Mutating a minibinder against a transketolase C-terminal domain protein

The target was a transketolase C-terminal domain-containing protein from the Terrabacteria group. Its site consisted of an exposed strand, a neighboring helix and the loops around them.

Target sequence: MAQEGSRGVVVAVGPMLERTLEAVAGLDLTVLYATTVVPFDGETLRTAVANAAPNVVVVEPYYEGALVPEVVHALRDVPTRIEAIGVPRRVLERYGSPAEHDAALGLSVAGIRARVVGFLG

Starting binder, 90 residues: MKKYYWVLIGEKDFENFIRAEAFDSLESAKDYILENGLTFAAITQGDRVILFYYDDDEGKLIEKDIKSQEEYEEYLEENGLPLNSVKFNN

In silico complex, binder last:
Amino acid sequence: MAQEGSRGVVVAVGPMLERTLEAVAGLDLTVLYATTVVPFDGETLRTAVANAAPNVVVVEPYYEGALVPEVVHALRDVPTRIEAIGVPRRVLERYGSPAEHDAALGLSVAGIRARVVGFLG
Amino acid sequence: MKKYYWVLIGEKDFENFIRAEAFDSLESAKDYILENGLTFAAITQGDRVILFYYDDDEGKLIEKDIKSQEEYEEYLEENGLPLNSVKFNN
Repeated sequence: MAQEGSRGVVVAVGPMLERTLEAVAGLDLTVLYATTVVPFDGETLRTAVANAAPNVVVVEPYYEGALVPEVVHALRDVPTRIEAIGVPRRVLERYGSPAEHDAALGLSVAGIRARVVGFLG
Repeated sequence: MKKYYWVLIGEKDFENFIRAEAFDSLESAKDYILENGLTFAAITQGDRVILFYYDDDEGKLIEKDIKSQEEYEEYLEENGLPLNSVKFNN
């Protein structure tokens, strides 16, 4: 189920959908679900941005930023701010369990929400 | 079509740029990089990529203008920089 809003667009990739929907519940943001990223559905993203605002957050289950080049390409003539939320490559080896790692890196529901709120300002 | 200069923002030890923002001119894109103290970034427009990275040995921000995907990948490898995906033809 896509959430609609006017302050920006959040792209939830694959298994991140449920966590993302929970994280941005009550925020005035459109949520798009991307089940695959090859090929990337740039036209749906462009339409969503046009109907909301040019602020895009990507929530991805792999190293953060992997989808940024595709998003920039899709929006190359639409000036937009983009931020990726995913697994930071730098810190994986310093934490314990996967759950503790997620919380420490801001990949929990609360962590994702905080980053989204901070990005929107 | 209106052409924008995209600043892609990352860190030297990470493989991916994690933020991006569009600017109306090359000058404003470069100003953004300098004013925010970015140490690893790229400006992209079309087939052009300008890579910025801070070189600790030289003590300065290095700027490298790159014109193709192959040149980009070779430059990163030759200089021990992490491979950061960039879409040429933006």

At the start, the binder's second strand, including Ile18 to Ala22, ran along the target's Thr80 to Ala84, while binder Trp6 lay between that target strand and the helix. Nothing was measured in a lab, so every structure and outcome here came from computation. Each round mutated the working design, meaning the best binder so far, and was compared with it.

Round 1. Tyrosine 4 to phenylalanine and asparagine 89 to serine left the ranking about the same. Both rings at loop position 4 rested against the target's Asp77 and Pro79, suggesting that the hydroxyl added little. Ser89 lost only a faint touch on the target's His73 and Arg76. The starting binder remained the working design.

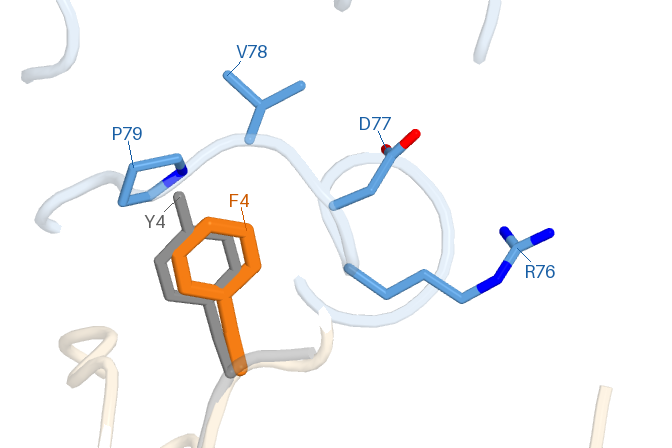
Tyrosine 4 to phenylalanine near target Asp77 and Pro79, with the old side chain gray, the new one orange and target residues blue. Here and below, any dashes link polar atoms that lie close in one sampled model; some don't hold up in repeat predictions, and the text doesn't count them.

Round 2. Tyrosine 4 to methionine with alanine 20 to methionine ranked far lower and was dropped. The model could no longer place the binder reliably. Ala20 had sat against the target's Ile82 and shared a backbone hydrogen bond with it, so a long side chain may have crowded the paired strands, though losing the ring at position 4 could also have mattered.

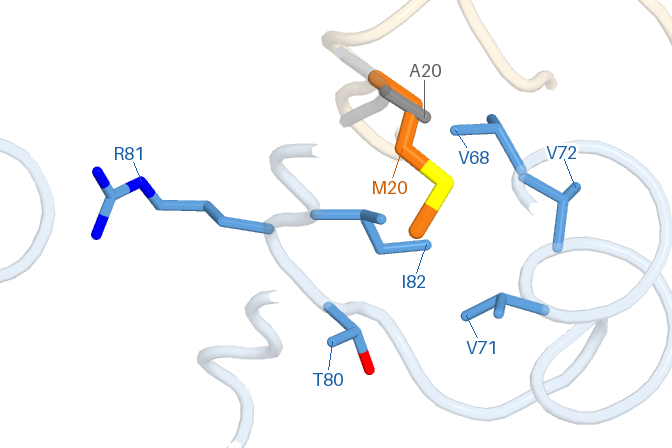
Alanine 20 to methionine, laid onto the earlier pose, near target Val68, Val72 and Ile82.

Round 3. Lysine 2 to leucine and arginine 19 to lysine made no real difference and were not kept. Lys19 preserved both the positive charge and the packing against the target's Glu83. Leu2 gained contact with target Arg76, and binder Asp13 formed a salt bridge to target Arg90, without any net benefit.

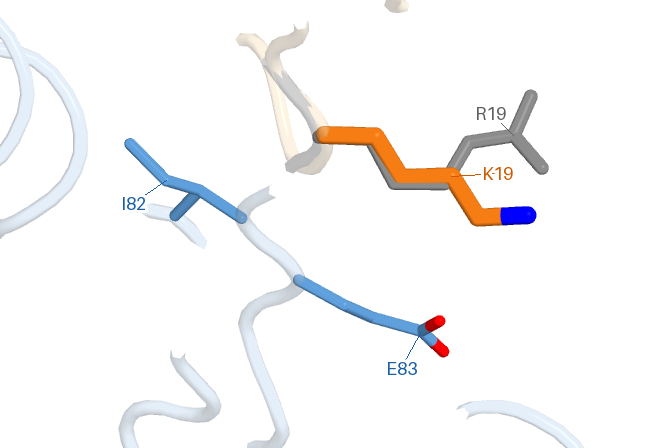
Arginine 19 to lysine beside target Ile82 and Glu83.

Round 4. With isoleucine 18 to serine and asparagine 84 to tyrosine, the binder was predicted to bind more tightly, and this became the working design. Ser18 kept isoleucine's contact with the target's Glu64 and its backbone hydrogen bond to target Ala84. Binder position 84 had no lasting target contact before or after. A small polar residue may suit the spot beside Glu64, but neither mutation was tested alone. Binder Asn16 also gained a hydrogen bond to the backbone of target Tyr63, although that had happened in round 1 to no advantage.

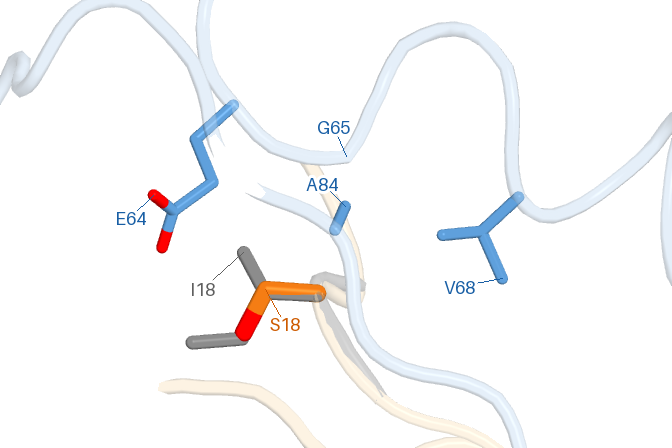
Isoleucine 18 to serine near target Glu64, Gly65 and Ala84.

Round 5. The calculation disfavored serine 18 to valine plus arginine 19 to valine, so both were discarded. Val18 held serine's contacts, but Val19 hardly reached the target's Glu83, and binder Ala22 lost a backbone hydrogen bond to target Thr80. Removing a long, positive side chain from beside a glutamate was one plausible cost.

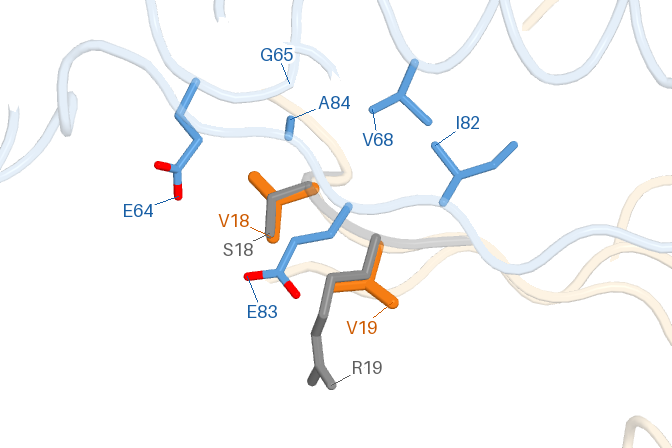
Serine 18 to valine and arginine 19 to valine near target Glu64, Glu83 and Ala84.

Round 6. Tyrosine 4 to phenylalanine, this time with asparagine 90 to glutamate, ranked lower and was set aside. Phe4 again kept tyrosine's contacts, whereas Glu90 only grazed the target's His73, against which asparagine had packed. Since Phe4 had been tolerated in round 1, the added charge at the binder's end was the likelier cause.

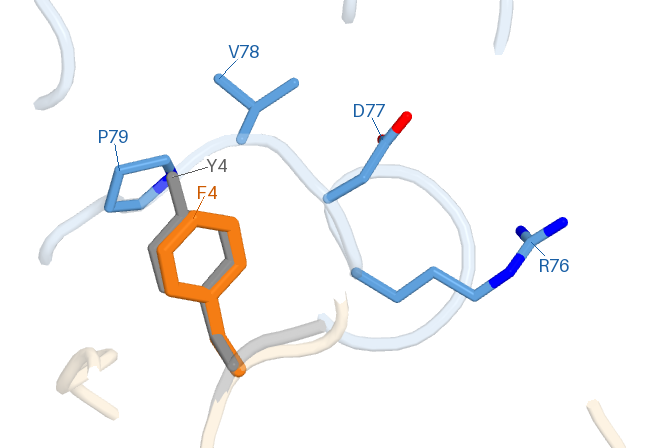
Tyrosine 4 to phenylalanine beside target Asp77 and Pro79.

Round 7. Aspartate 13 to leucine and phenylalanine 17 to tyrosine ranked level with the working design, which stayed in place. Leu13 gave up the salt bridge to the target's Arg90, so that exposed charge pair seemed dispensable. Either ring at position 17 merely brushed target Gly65 and Val68.

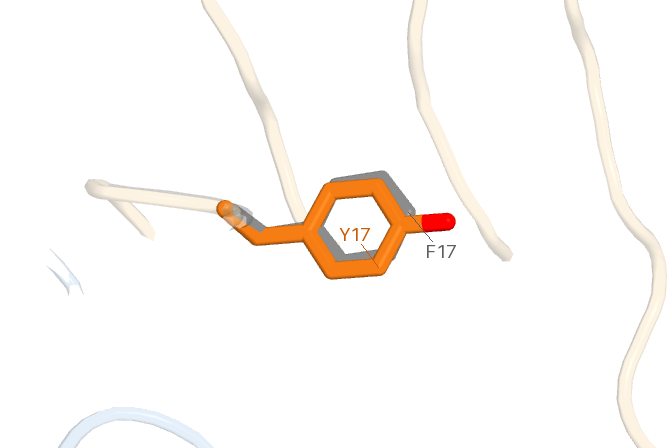
Phenylalanine 17 to tyrosine, with no target residue close enough to be drawn.

Round 8. Glutamate 11 to methionine with alanine 22 to lysine was strongly disfavored and went no further. No dependable binding arrangement emerged. Glu11 had formed a salt bridge with the target's Arg90, while Ala22 had lain against target Pro79 and bonded to the backbone of Thr80. Lysine may have been too bulky for that end of the strand pairing.

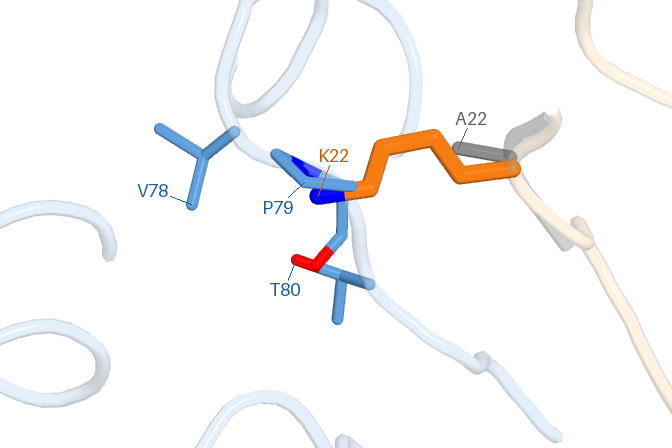
Alanine 22 to lysine, laid onto the earlier pose, near target Val78, Pro79 and Thr80.

Round 9. The ranking hardly moved for glutamate 11 to serine and serine 25 to aspartate, and neither was adopted. Ser11 lost the salt bridge to the target's Arg90, and position 25 stayed off the interface. That made Lys22 the stronger suspect in round 8.

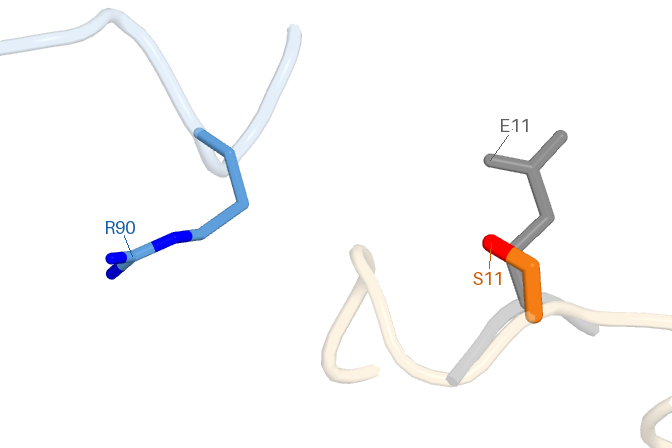
Glutamate 11 to serine near target Arg90.

Round 10. Alanine 20 to valine and alanine 22 to glycine ranked far lower and were rejected. The predicted placement became unreliable. Valine added branched bulk where alanine had met the target's Ile82, and glycine removed the methyl group beside target Pro79 while making the backbone more flexible. Either could have upset the strand pairing.

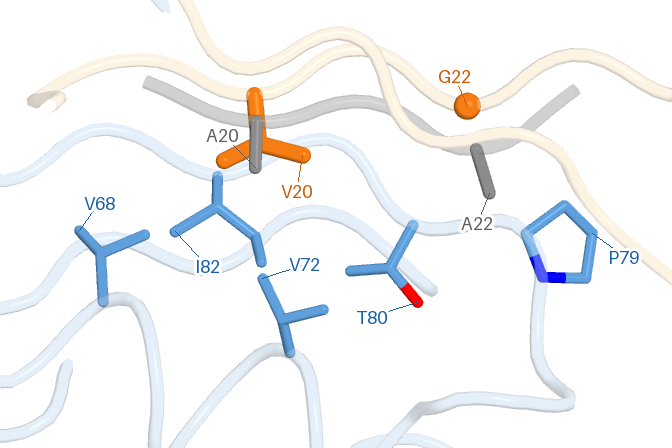
Alanine 20 to valine and alanine 22 to glycine near target Pro79, Thr80 and Ile82.

Round 11. Aspartate 13 to glutamate with valine 86 to isoleucine was predicted to bind much more tightly, and the pair entered the working design. The contacts did not explain the gain. Glu13 lost aspartate's salt bridge to the target's Arg90, and Ile86, like valine, only skimmed target Pro69. An effect on the binder's own fold was possible but unproven.

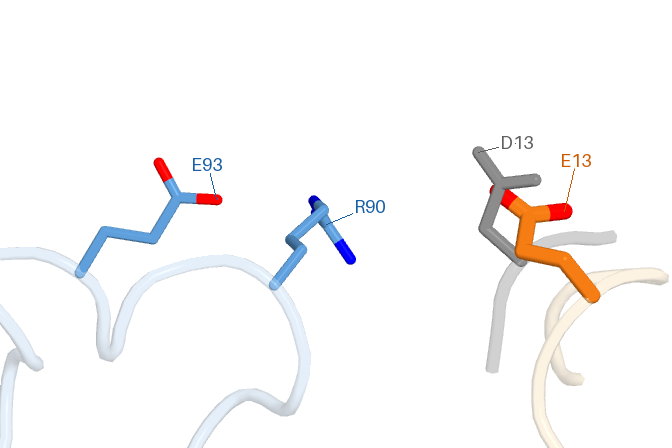
Aspartate 13 to glutamate near target Arg90 and Glu93.

Round 12. Leucine 8 to valine and glutamate 21 to aspartate were heavily disfavored, leaving the working design unchanged. Position 8 remained marginal to the target's Val72, and Asp21 still lay against target Arg81. However, binder Ala22 lost its backbone bond to target Thr80, and binder Lys87 its packing on target Glu70. The shorter side chains may have shifted the fit.

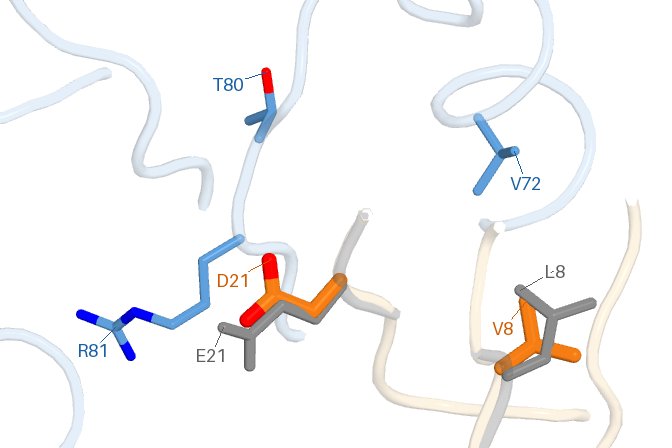
Glutamate 21 to aspartate and leucine 8 to valine near target Val72, Thr80 and Arg81.

Round 13. For methionine 1 to tyrosine and serine 18 to histidine, predicted binding was much weaker, and neither was retained. Tyr1 added a hydrogen bond to the target's Arg76, and His18 kept serine's contacts. Yet binder Asn16 lost its bond to target Tyr63, and binder Glu11 its salt bridge. The larger ring at position 18 may have displaced the preceding loop.

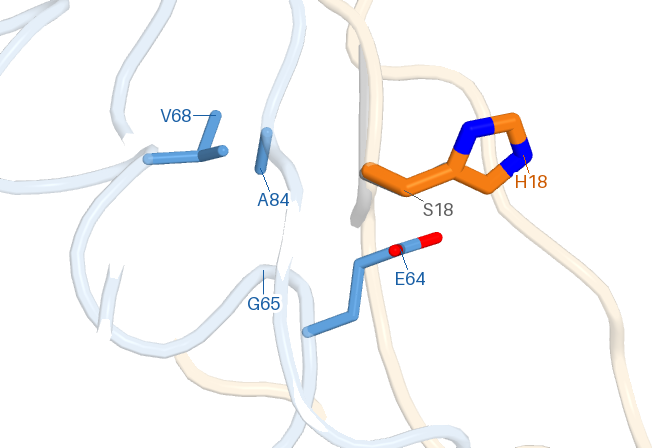
Serine 18 to histidine near target Glu64, Gly65 and Ala84.

Round 14. Lysine 2 to histidine with glutamate 21 to glutamine ranked much lower and was not carried forward. Gln21 still touched the target's Arg81 but offered it no opposite charge. His2 and binder Met1 both fell away from target Asp77. Together with round 12, this hinted that position 21 needed both glutamate's length and its charge.

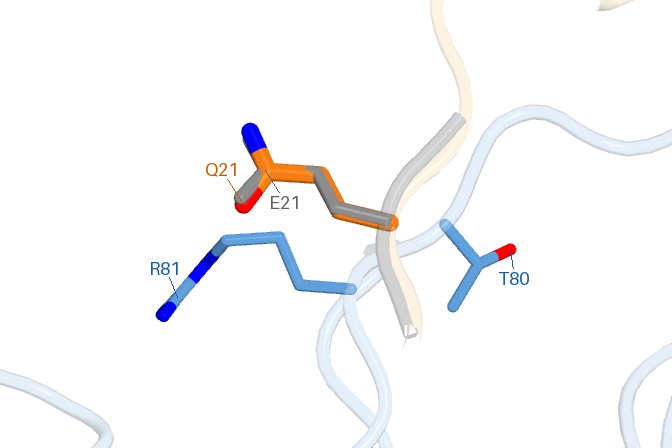
Glutamate 21 to glutamine beside target Thr80 and Arg81.

Round 15. The calculation strongly disfavored tryptophan 6 to tyrosine with proline 82 to valine, and the pair was dropped. Trp6 had packed against the target's Val72, Leu75, Arg76, Thr80 and Ile82. Tyr6 made new hydrogen bonds to target Leu75, Val78 and Thr80, but lost the packing on Leu75 and Ile82 and the bond to Arg76's backbone. Polar bonds apparently could not replace the larger ring in this greasy groove. Binder position 82 stayed clear of the target, though losing proline might have affected the fold.

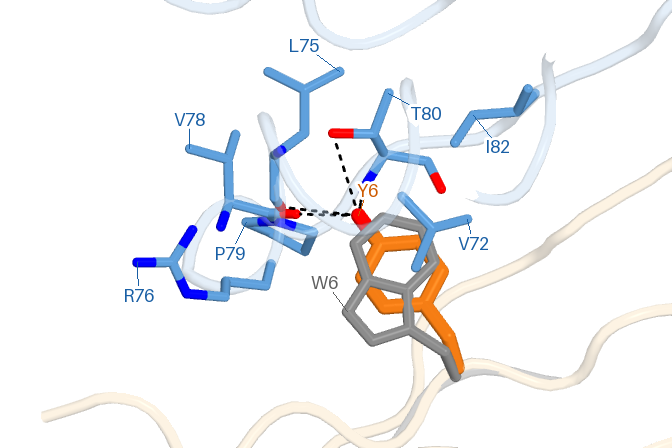
Tryptophan 6 to tyrosine among target Val72, Leu75, Arg76, Thr80 and Ile82.

Round 16. Phenylalanine 14 to serine and glutamate 15 to arginine were predicted to bind far more weakly and were discarded. Phe14 had leaned on the target's Arg89 and Arg90, whereas Ser14 made only a backbone hydrogen bond to Arg89. Arg15 brought a positive charge close to that same arginine, making repulsion a likely contributor.

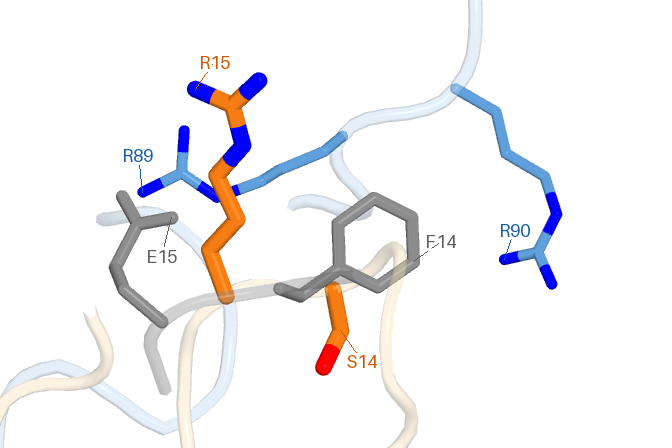
Phenylalanine 14 to serine and glutamate 15 to arginine near target Arg89 and Arg90.

Round 17. Phenylalanine 14 to tyrosine with phenylalanine 17 to leucine fell far down the ranking, so the working design stood. Tyr14 scarcely met the target's Arg89 and Arg90, and binder Ala22 lost its backbone bond to target Thr80. Position 17 stayed peripheral, but since tyrosine had been tolerated there, its ring may have supported the binder's own loop.

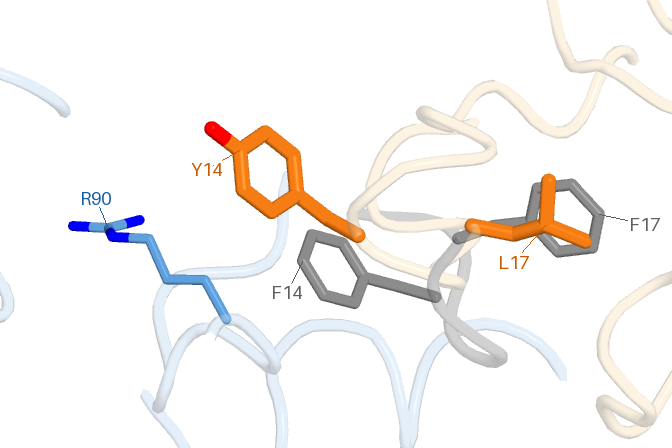
Phenylalanine 14 to tyrosine and phenylalanine 17 to leucine near target Arg90, with the old binder laid onto the new pose.

Round 18. Asparagine 16 to histidine and alanine 20 to glutamine were sharply disfavored and left behind. The model found no convincing way to seat the binder. Asn16 had hydrogen bonded to the backbone of the target's Tyr63 and Glu64, which histidine might not reproduce. Gln20 once more put extra bulk against target Ile82.

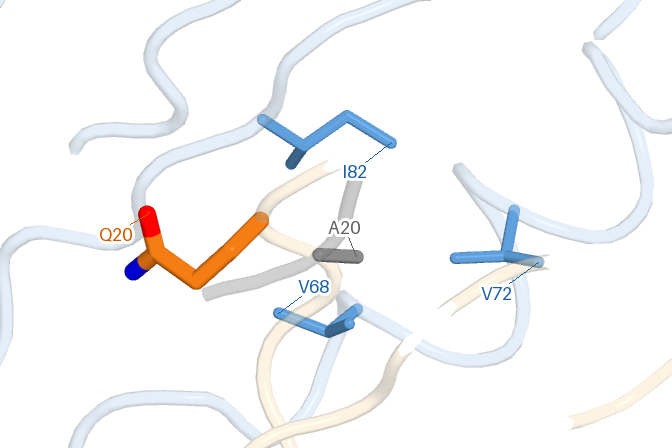
Alanine 20 to glutamine, laid onto the earlier pose, near target Val68, Val72 and Ile82.

Round 19. Phenylalanine 14 to glutamine and lysine 87 to aspartate ranked about the same and were not adopted. Gln14 kept contact with the target's Arg89 but not Arg90. Asp87 traded a salt bridge to target Glu70 for a hydrogen bond to target His73, still packing on Pro69 and His73. Neither the ring at 14 nor the positive charge at 87 appeared essential.

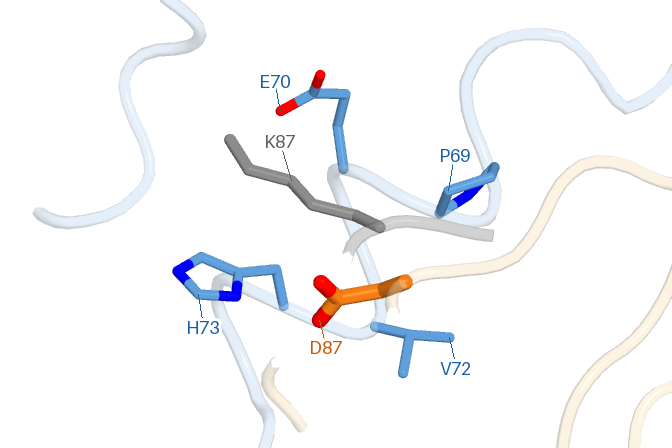
Lysine 87 to aspartate near target Pro69, Glu70 and His73.

The best design overall came from round 11 and carried Glu13, Ser18, Tyr84 and Ile86. It ranked far higher than the start and had a confidently predicted interface.

Final binder: MKKYYWVLIGEKEFENFSRAEAFDSLESAKDYILENGLTFAAITQGDRVILFYYDDDEGKLIEKDIKSQEEYEEYLEENGLPLYSIKFNN

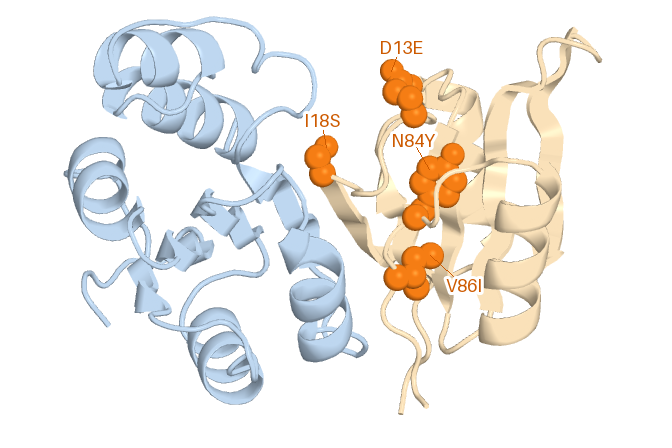
The whole final complex, with the target pale blue, the binder pale orange and side chains that differ from the start as orange spheres.

Because mutations came in pairs, the preferences at single positions remained inferences. The predictions favored a binder strand pairing with the target's Thr80, Ile82 and Ala84, with serine at binder position 18, a long positive residue at 19 beside target Glu83, alanine at 20 and 22, and glutamate at 21 beside target Arg81. They also favored binder Trp6 in the groove between target Val72, Leu75 and Ile82, an aromatic ring at 4 against target Pro79, and binder Asn16 bonding to the target's loop backbone. Glu13 and Ile86 were favored together for reasons the contacts left open, while salt bridges to target Arg90 and Glu70 looked optional. The changes to avoid, by these predictions, were extra bulk at binder positions 20 and 22, a smaller ring at 6, a shorter or neutral residue at 21, and a positive charge at 15 facing the target's Arg89.